The site on this Hsp20/alpha crystallin family protein from Thermoprotei poses a mixed chemical problem. A strand offers backbone hydrogen bonds and small nonpolar side chains, but around it lie arginines, lysines and glutamates, whose charges are costly to shield from water without a partner. The binder here is a nanobody.

Target sequence: MSTLEYVQILAFCEATRLEEVQYFRRLSALYAVEAMGESIAEEVINTLAQVQREIERTFRDLWTKIASERPIQLGTWEPPADVIDRDDEVVIYVDVPGFSKDDIRVRVTEDSVEVRAERREEREVEGRYVIRQRVRESLYKKIELPVKVRPEQARARLENGVLEIRIPKSEVAREVQVVVE

Starting nanobody: QVQLQESGGGLVQPGGSLRLSCAASGFTFSSYYMSWVRQAPGEGREWVSYISYKGDYTYYADSVKGRFTIARDNVKNTLYLLMDSLKSDDTAVYYCARTEIWIIGDGLTLEGDVWGQGTQVTVSS

Predicted structure:
């Protein structure tokens, strides 16, 4: 129920040309004339029309801004990830299906991990597409770590489309935990 | 603006010593690994040494281990390279680099994202 209503709502800002919207305008104009008199009704109708145009412009501007503020092209994906805080290390799992290890770059700092991957799309294929739904050309994930780590001791492996990153915790953090005396 | 400025280079005889300095500005110095990278004439760049955020971990290339010491002062935002027992092979332009650590493929890779202009070190008799 709500999904069909949402589709109709999303089209509403571009649907000032729909007969239903025009019908609503005509009914509003007739009601305003009857209830308020011709001069006041005209001002109300003009105000309603102005508000409608502002709403349409605002939605168009917002949609354009959303599309332009995502300068990352179609096919960029933020994958799900797990972060596990163990005694001596932080372990991170990131879903990276369809990417090889050579497609993946991981940047490590003392308190964050960034995973990037890109692959080239084949420009030519044999045959013809019957269904073409795979548009993921890149992924990006930034993860803030719960503790400080040693980036120079980070290691990663890729298995079954899952990237596993292991980073030992900082010795300064361990020294604070160990030196209880 | 983000800047790194090296100093302390010069001409020195074999067996001599020099101290290089790198002044950092425009960023939080204590939040980055820092490196010294050198380039001899006609040669590629060689990562000489790097140092962790607090200075509690250091790395040295085999060619300089035991002779060079990297240090940092996070109060003065300054990176140092103390060079002892200098050899003619140490003649190069020495660069200070703000360093990022990456995993690419199976390997750990250092990448400098901000570089200084370099300071010349010449070791000759």
């Amino acid at each position: 129920m709500s999904t069909l209503e949402y589709v109709q709502i999303l089209a509403f800002c571009e649907a000032t040309r729909l007969e239903e919207v025009q019908y609503f305008r005509r009914l509003s104009a007739l009601y305003a004339v009857e209830a308020m008199g011709e001069s006041i009704a005209e001002e109300v109708i003009n105000t309603l029309a102005q508000v409608q145009r502002e709403i349409e412009r605002t939605f168009r501007d917002l949609w354009t801004k959303i599309a332009s503020e995502r300068p990352i092209q179609l096919g960029t994906w933020e994958p799900p990830a797990d972060v596990i805080d163990r005694d001596d290390e932080v372990v991170i799992y990131v879903d990276v299906p369809g990417f090889s290890k050579d497609d993946i770059r991981v940047r490590v700092t003392e308190d964050s991990v960034e995973v990037r991957a890109e692959r080239r799309e084949e420009r030519e294929v044999e045959g013809r597409y019957v269904i073409r739904q795979r548009v993921r050309e890149s992924l990006y994930k930034k993860i803030e770590l719960p503790v400080k780590v040693r980036p120079e001791q980070a290691r990663a492996r890729l298995e079954n489309g899952v990237l596993e990153i292991r980073i030992p915790k900082s010795e300064v953090a361990r020294e604070v935990q160990v030196v209880v005396e | 603006q983000v800047q790194l400025q090296e100093s302390g280079g010069g001409l020195v005889q074999p067996g001599g010593s020099l101290r290089l300095s790198c002044a950092a500005s425009g960023f939080t110095f204590s939040s980055y690994y820092m490196s010294w990278v050198r380039q001899a004439p006609g040669e590629g760049r060689e990562w000489v040494s790097y140092i962790s955020y607090k200075g509690d971990y250091t790395y040295y290339a085999d060619s300089v281990k035991g002779r060079f010491t990297i240090a940092r002062d996070n109060v003065k935002n300054t990176l140092y390279l103390l060079m002892d027992s200098l050899k003619s092979d140490d003649t190069a332009v020495y660069y200070c680099a703000r360093t990022e650590i990456w995993i690419i493929g199976d390997g750990l890779t250092l990448e400098g994202d901000v570089w200084g202009q370099g300071t010349q070190v010449t070791v000759s008799s």

Every structure and outcome below is computed, and none comes from an experiment. Numbering is sequential along each chain, not by an antibody scheme.

At the start, the binder's CDR3 lies along that strand, with Ile101 and Ile103 making backbone hydrogen bonds to target Val108 and Val106. Tyrosines from CDR1 and CDR2 gather around target Pro151 and Glu152.

## Step 1: I104D+E111W

I104D+E111W is predicted to fall far short of the starting design. Binder Ile104 originally rests against target Arg105, and binder Glu111 forms a salt bridge with it. The variant cannot be placed reliably, and neither swap can be blamed alone.

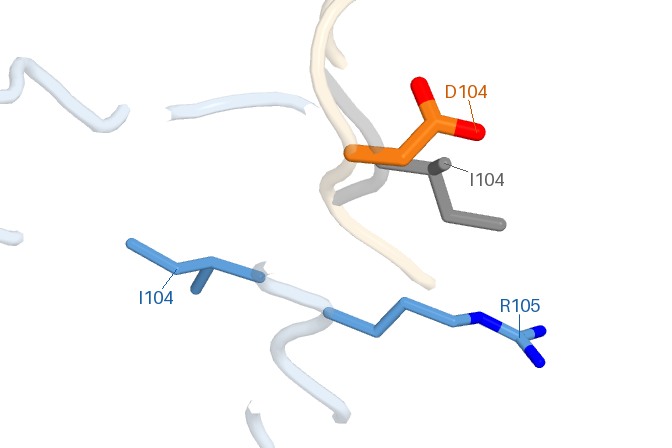
I104D near target Ile104 and Arg105, with the old side chain gray, the new one orange and target residues blue. Each close-up shows one of several predicted models, with close polar atoms joined by dashes; the text counts only contacts that most of the models share.

## Step 2: Y53M

For Y53M, we'd expect weaker binding than the starting design's. Binder Tyr53 lies against target Glu110 and Pro151 and hydrogen-bonds to the Glu110 backbone. Methionine lacks the hydroxyl, which may matter, though its own placement is uncertain.

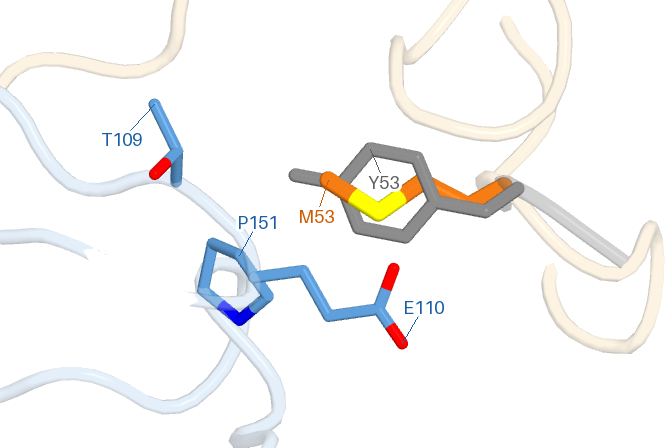
Y53M beside target Thr109, Glu110 and Pro151.

## Step 3: K54F

With K54F, computed affinity drops sharply. Binder Lys54, in CDR2, has no consistent target contact, and the variant finds no dependable binding position, so contacts do not explain the loss.

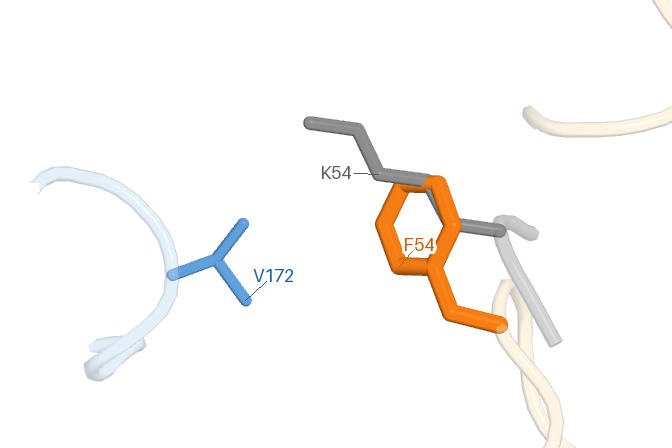
K54F with target Val172.

## Step 4: L108Y

L108Y is predicted to be very detrimental to binding. Binder Leu108, in CDR3, leans on target Glu152. An aromatic ring may be too bulky here, but the modelled complex is too uncertain to show it.

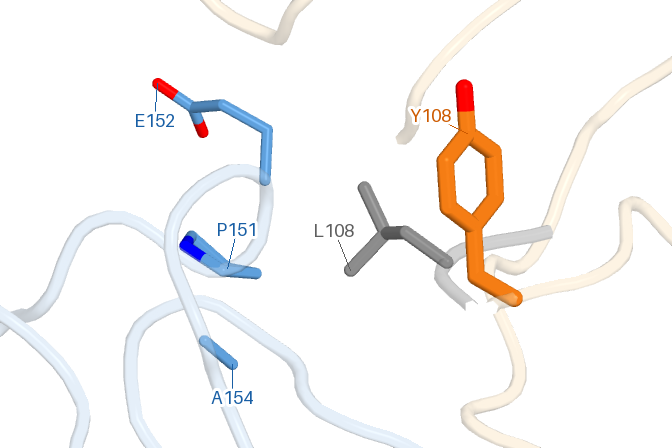
L108Y near target Pro151, Glu152 and Ala154.

## Step 5: L108I

L108I roughly matches the starting design in predicted binding. The side chain's contact moves from target Glu152 to Ala154, and binder Ile103 gains contact with target Val108. The position appears to accept either aliphatic shape, but the swap is not kept.

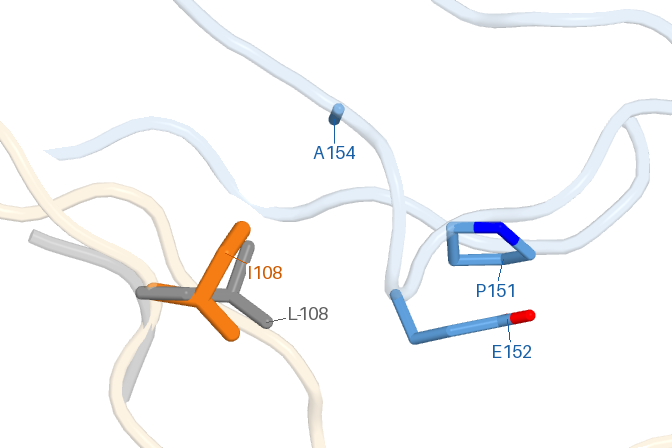
L108I near target Pro151, Glu152 and Ala154.

## Step 6: I103W+L108H

We'd expect I103W+L108H to bind far more weakly than the starting design. Binder Ile103 nestles among target Val106, Ala154, Arg155 and Ala156, while binder Leu108 meets target Glu152. Either new ring could crowd this patch, though no trustworthy arrangement emerges.

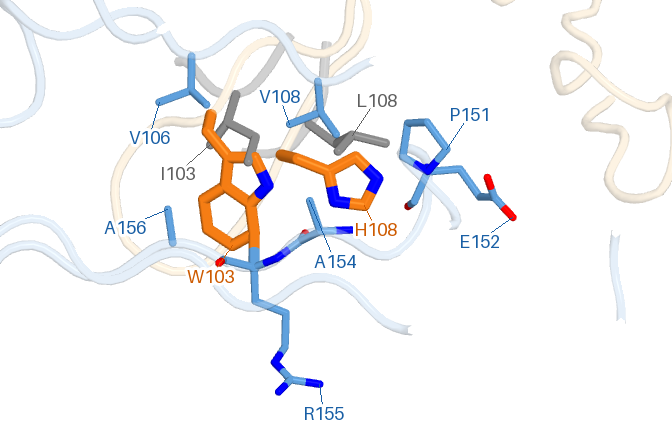
I103W+L108H with target Val106, Glu152, Ala154, Ala156 and their neighbours.

## Step 7: Y57S+E100D+I101P+I104S

Modelled affinity declines steeply with Y57S+E100D+I101P+I104S, and the complex is unresolved. The swaps put at risk binder Tyr57's contact with target Glu152, binder Glu100's salt bridge to target Arg107 and binder Ile104's contact with target Arg105. Proline also lacks an amide hydrogen and could upset backbone pairing with target Val108. These effects cannot be separated.

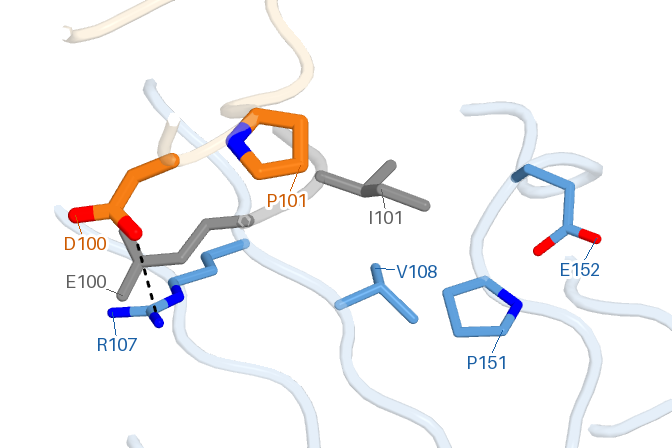
I101P and E100D with target Arg107, Val108, Pro151 and Glu152.

## Step 8: I103V

For predicted binding, I103V is highly detrimental. Valine is just one carbon smaller, yet the binder no longer docks convincingly. The full isoleucine is probably needed to fill the space between target Val106, Ala154 and Ala156.

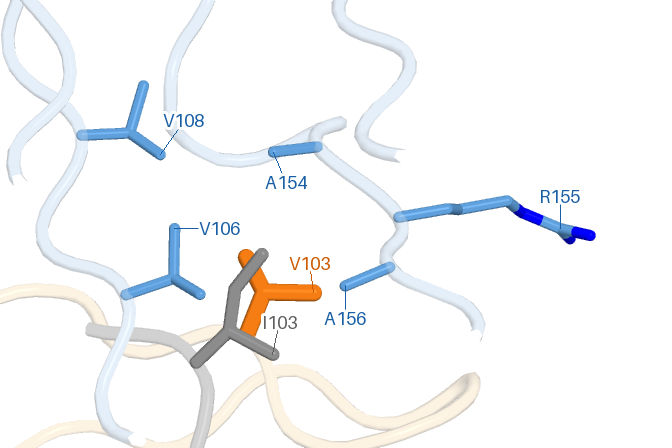
I103V among target Val106, Val108, Ala154, Arg155 and Ala156.

## Step 9: I104E

I104E is predicted to outperform the starting design and becomes the best design so far. Glutamate keeps isoleucine's contact with target Arg105 and adds a salt bridge, the likely source of the gain. Binder Ile103 also reaches target Val108. The shorter aspartate of step 1 came with another swap, so the two acids cannot be compared directly.

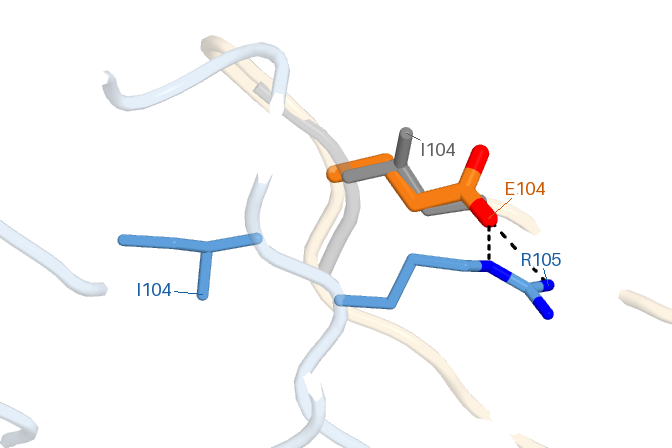
I104E beside the target's Ile104 and Arg105.

## Step 10: Y57D

With Y57D added, we'd expect much weaker binding than with I104E alone. Binder Tyr57, in CDR2, rests on target Glu152. Aspartate removes the ring and may repel that glutamate, although the variant's position is undetermined.

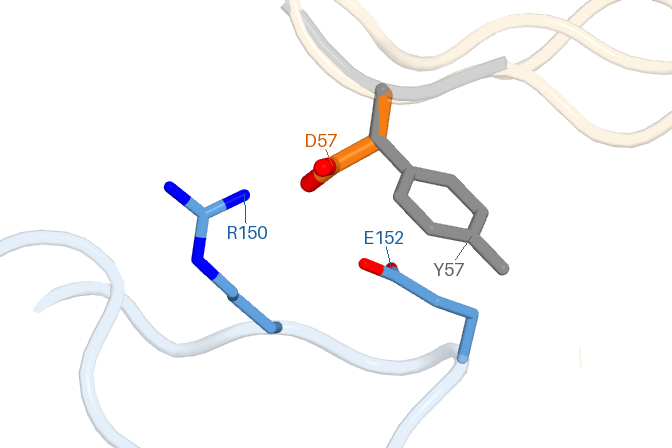
Y57D laid onto the earlier design's pose, near target Arg150 and Glu152.

## Step 11: W102G

Computed affinity for W102G falls far below that of the best design so far. Binder Trp102 covers target Arg105, Val106, Arg107 and Arg116, whereas glycine only grazes the strand. Packing by binder Tyr50, Ile101 and Ile103 also thins. A new salt bridge from binder Glu111 to target Arg107 apparently cannot compensate.

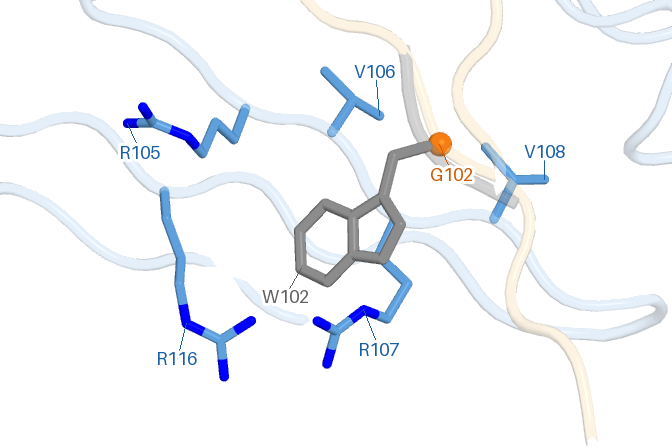
W102G against target Arg105, Val106, Arg107, Val108 and Arg116.

## Step 12: Y33A+D106N

Y33A+D106N is predicted to harm binding severely. Alanine loses binder Tyr33's packing against target Pro151 and Glu152 and its hydrogen bond to the latter. Binder Asn106 makes a hydrogen bond to target Lys101 in place of a salt bridge, and binder Tyr53 shifts its hydrogen bond from target Glu110 to Ser170. Either swap could be responsible.

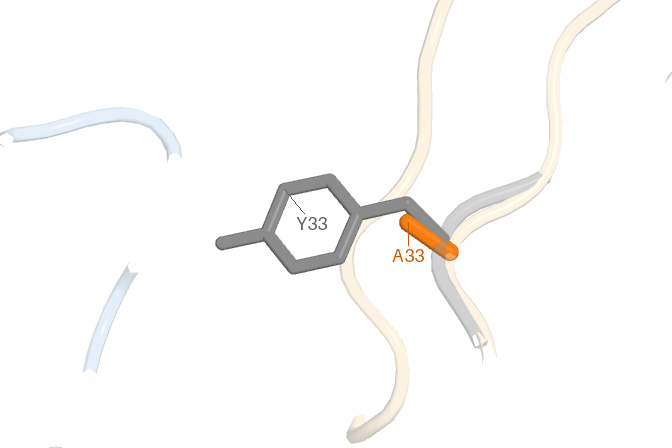
Y33A, with the old binder laid onto the new pose and no target residue close enough to draw.

## Step 13: K54D

K54D outperforms the best design so far in predicted binding and is kept alongside I104E. Where lysine had no lasting partner, aspartate forms a salt bridge with target Arg150, suggesting that an acid suits this basic region. Binder Ser31, Tyr33 and Ser52 gain hydrogen bonds. Meanwhile binder Tyr53 loses its bond to the target Glu110 backbone, and binder Tyr50 and Ile101 leave target Glu152.

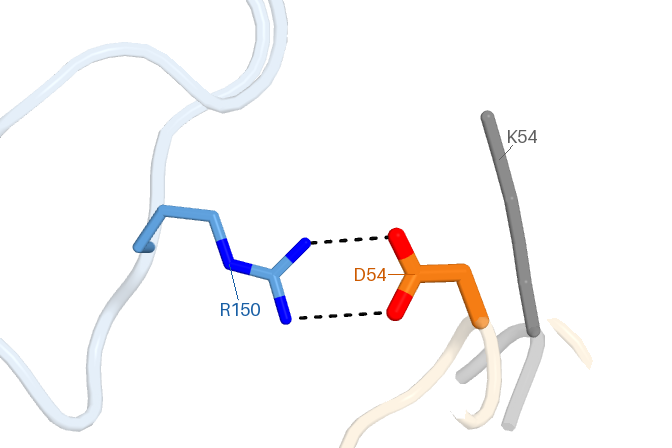
K54D with target Arg150.

## Step 14: W102F

For W102F, we'd expect binding on par with the best design so far, so tryptophan stays. Phenylalanine still covers target Arg105, Val106 and Arg107 but misses Arg116, and the new hydrogen bonds from binder Ser31 and Tyr33 lapse. A single aromatic ring seems sufficient.

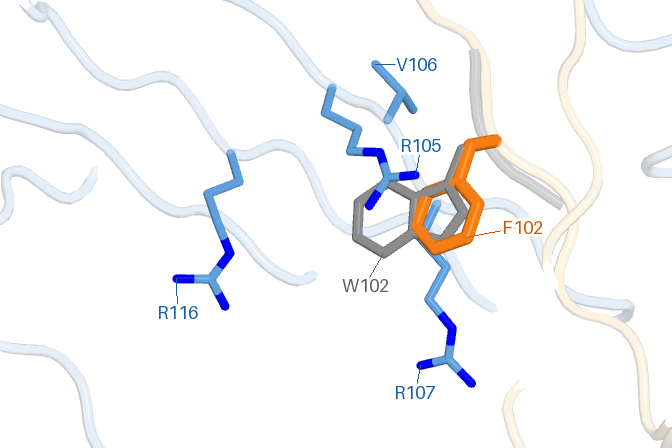
W102F against target Arg105, Val106, Arg107 and Arg116.

## Step 15: Y32N+D56Q

Modelled affinity improves with Y32N+D56Q, and both swaps carry forward. In CDR1, binder Tyr32 only brushes target Arg107, and asparagine has no regular contact. Binder position 56, in CDR2, skims target Arg150 before and after. The contacts do not explain the gain.

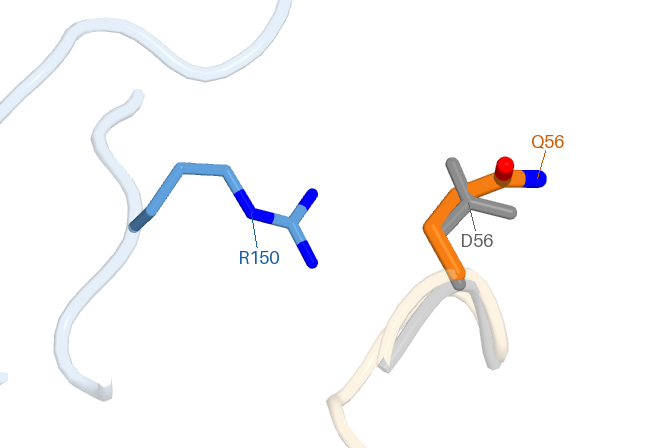
D56Q near target Arg150.

## Step 16: I101L

I101L is detrimental to predicted binding. Leucine preserves the backbone bond to target Val108 and the contact with Pro151, and also reaches Glu152. No lost contact accounts for the result, but isoleucine's β-branching may better support a strand conformation.

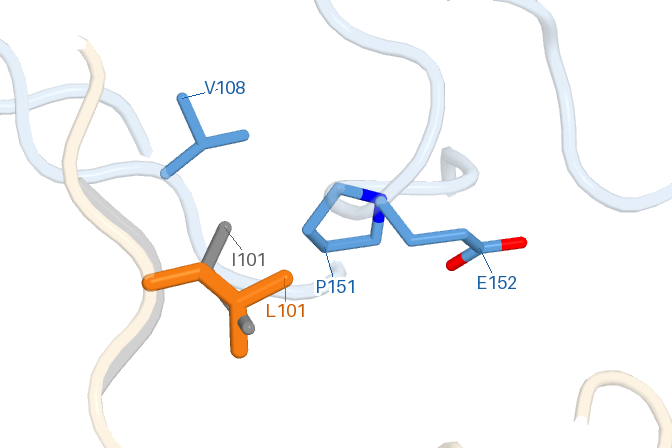
I101L with target Val108, Pro151 and Glu152.

## Step 17: W102Q

W102Q is predicted to underperform the best design so far by a wide margin, with no reliable bound arrangement. Taken with the glycine and phenylalanine results, this suggests that target Arg105 and Arg107 favor a flat aromatic face, which a flexible amide cannot replace.

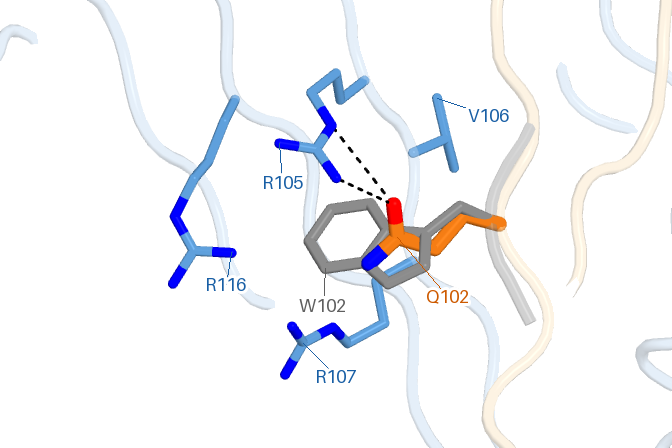
W102Q against target Arg105, Val106, Arg107 and Arg116.

## Step 18: Y53S+Q56L+G107Q+L108I

We'd expect Y53S+Q56L+G107Q+L108I to bind more strongly than the best design so far, and all four swaps are kept. Binder Ser53 hydrogen-bonds to target Glu110, whereas tyrosine leaned on it and bonded to the target Val149 backbone. Binder Leu56 lightly meets target Glu171 and Val172 instead of Arg150, binder Ile108 shifts from target Glu152 to Ala154, and binder position 107 still has no stable partner.

Nearby, binder Asp54 moves its salt bridge from target Arg150 to Lys148, and binder Tyr50 replaces Tyr57 against target Glu152. No single swap can take the credit, and L108I alone was neutral in the starting design.

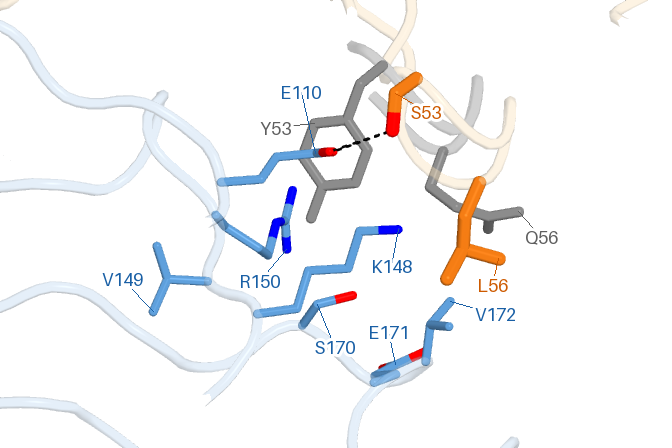
Y53S and Q56L with target Glu110, Lys148, Arg150, Glu171, Val172 and their neighbours.

## The resulting design

The best design overall comes from step 18 and is predicted to bind far better than the start, with a confidently modelled interface. It carries Y32N+Y53S+K54D+D56L+I104E+G107Q+L108I.

Final nanobody: QVQLQESGGGLVQPGGSLRLSCAASGFTFSSNYMSWVRQAPGEGREWVSYISSDGLYTYYADSVKGRFTIARDNVKNTLYLLMDSLKSDDTAVYYCARTEIWIEGDQITLEGDVWGQGTQVTVSS

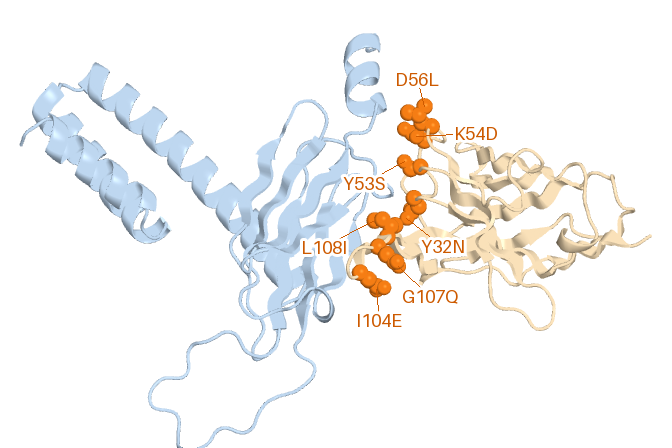
The whole final complex, with the target pale blue, the binder pale orange and side chains that differ from the start as orange spheres.

## What this target wants

The predictions favor a CDR3 that pairs its backbone with target Val106 and Val108. That means isoleucine at binder positions 101 and 103, with tryptophan or phenylalanine at 102 to lie across target Arg105 and Arg107.

Around this core, they favor acids facing basic target residues. Binder Glu104, opposite target Arg105, and binder Asp54, opposite target Lys148 or Arg150, each improve predicted binding as single swaps. Binder Glu100, Asp106 and Glu111 also form salt bridges, and binder Tyr33 holds target Pro151 and Glu152, though none of these is tested alone. Binder position 57 does well with tyrosine, 108 with leucine or isoleucine, and 53 perhaps with a hydroxyl group.

On the binder, the predictions argue against losing the ring at 102 or 57, placing an aromatic at 54 or 108, or putting methionine at 53. In the core, even swaps as conservative as I101L and I103V cost predicted affinity.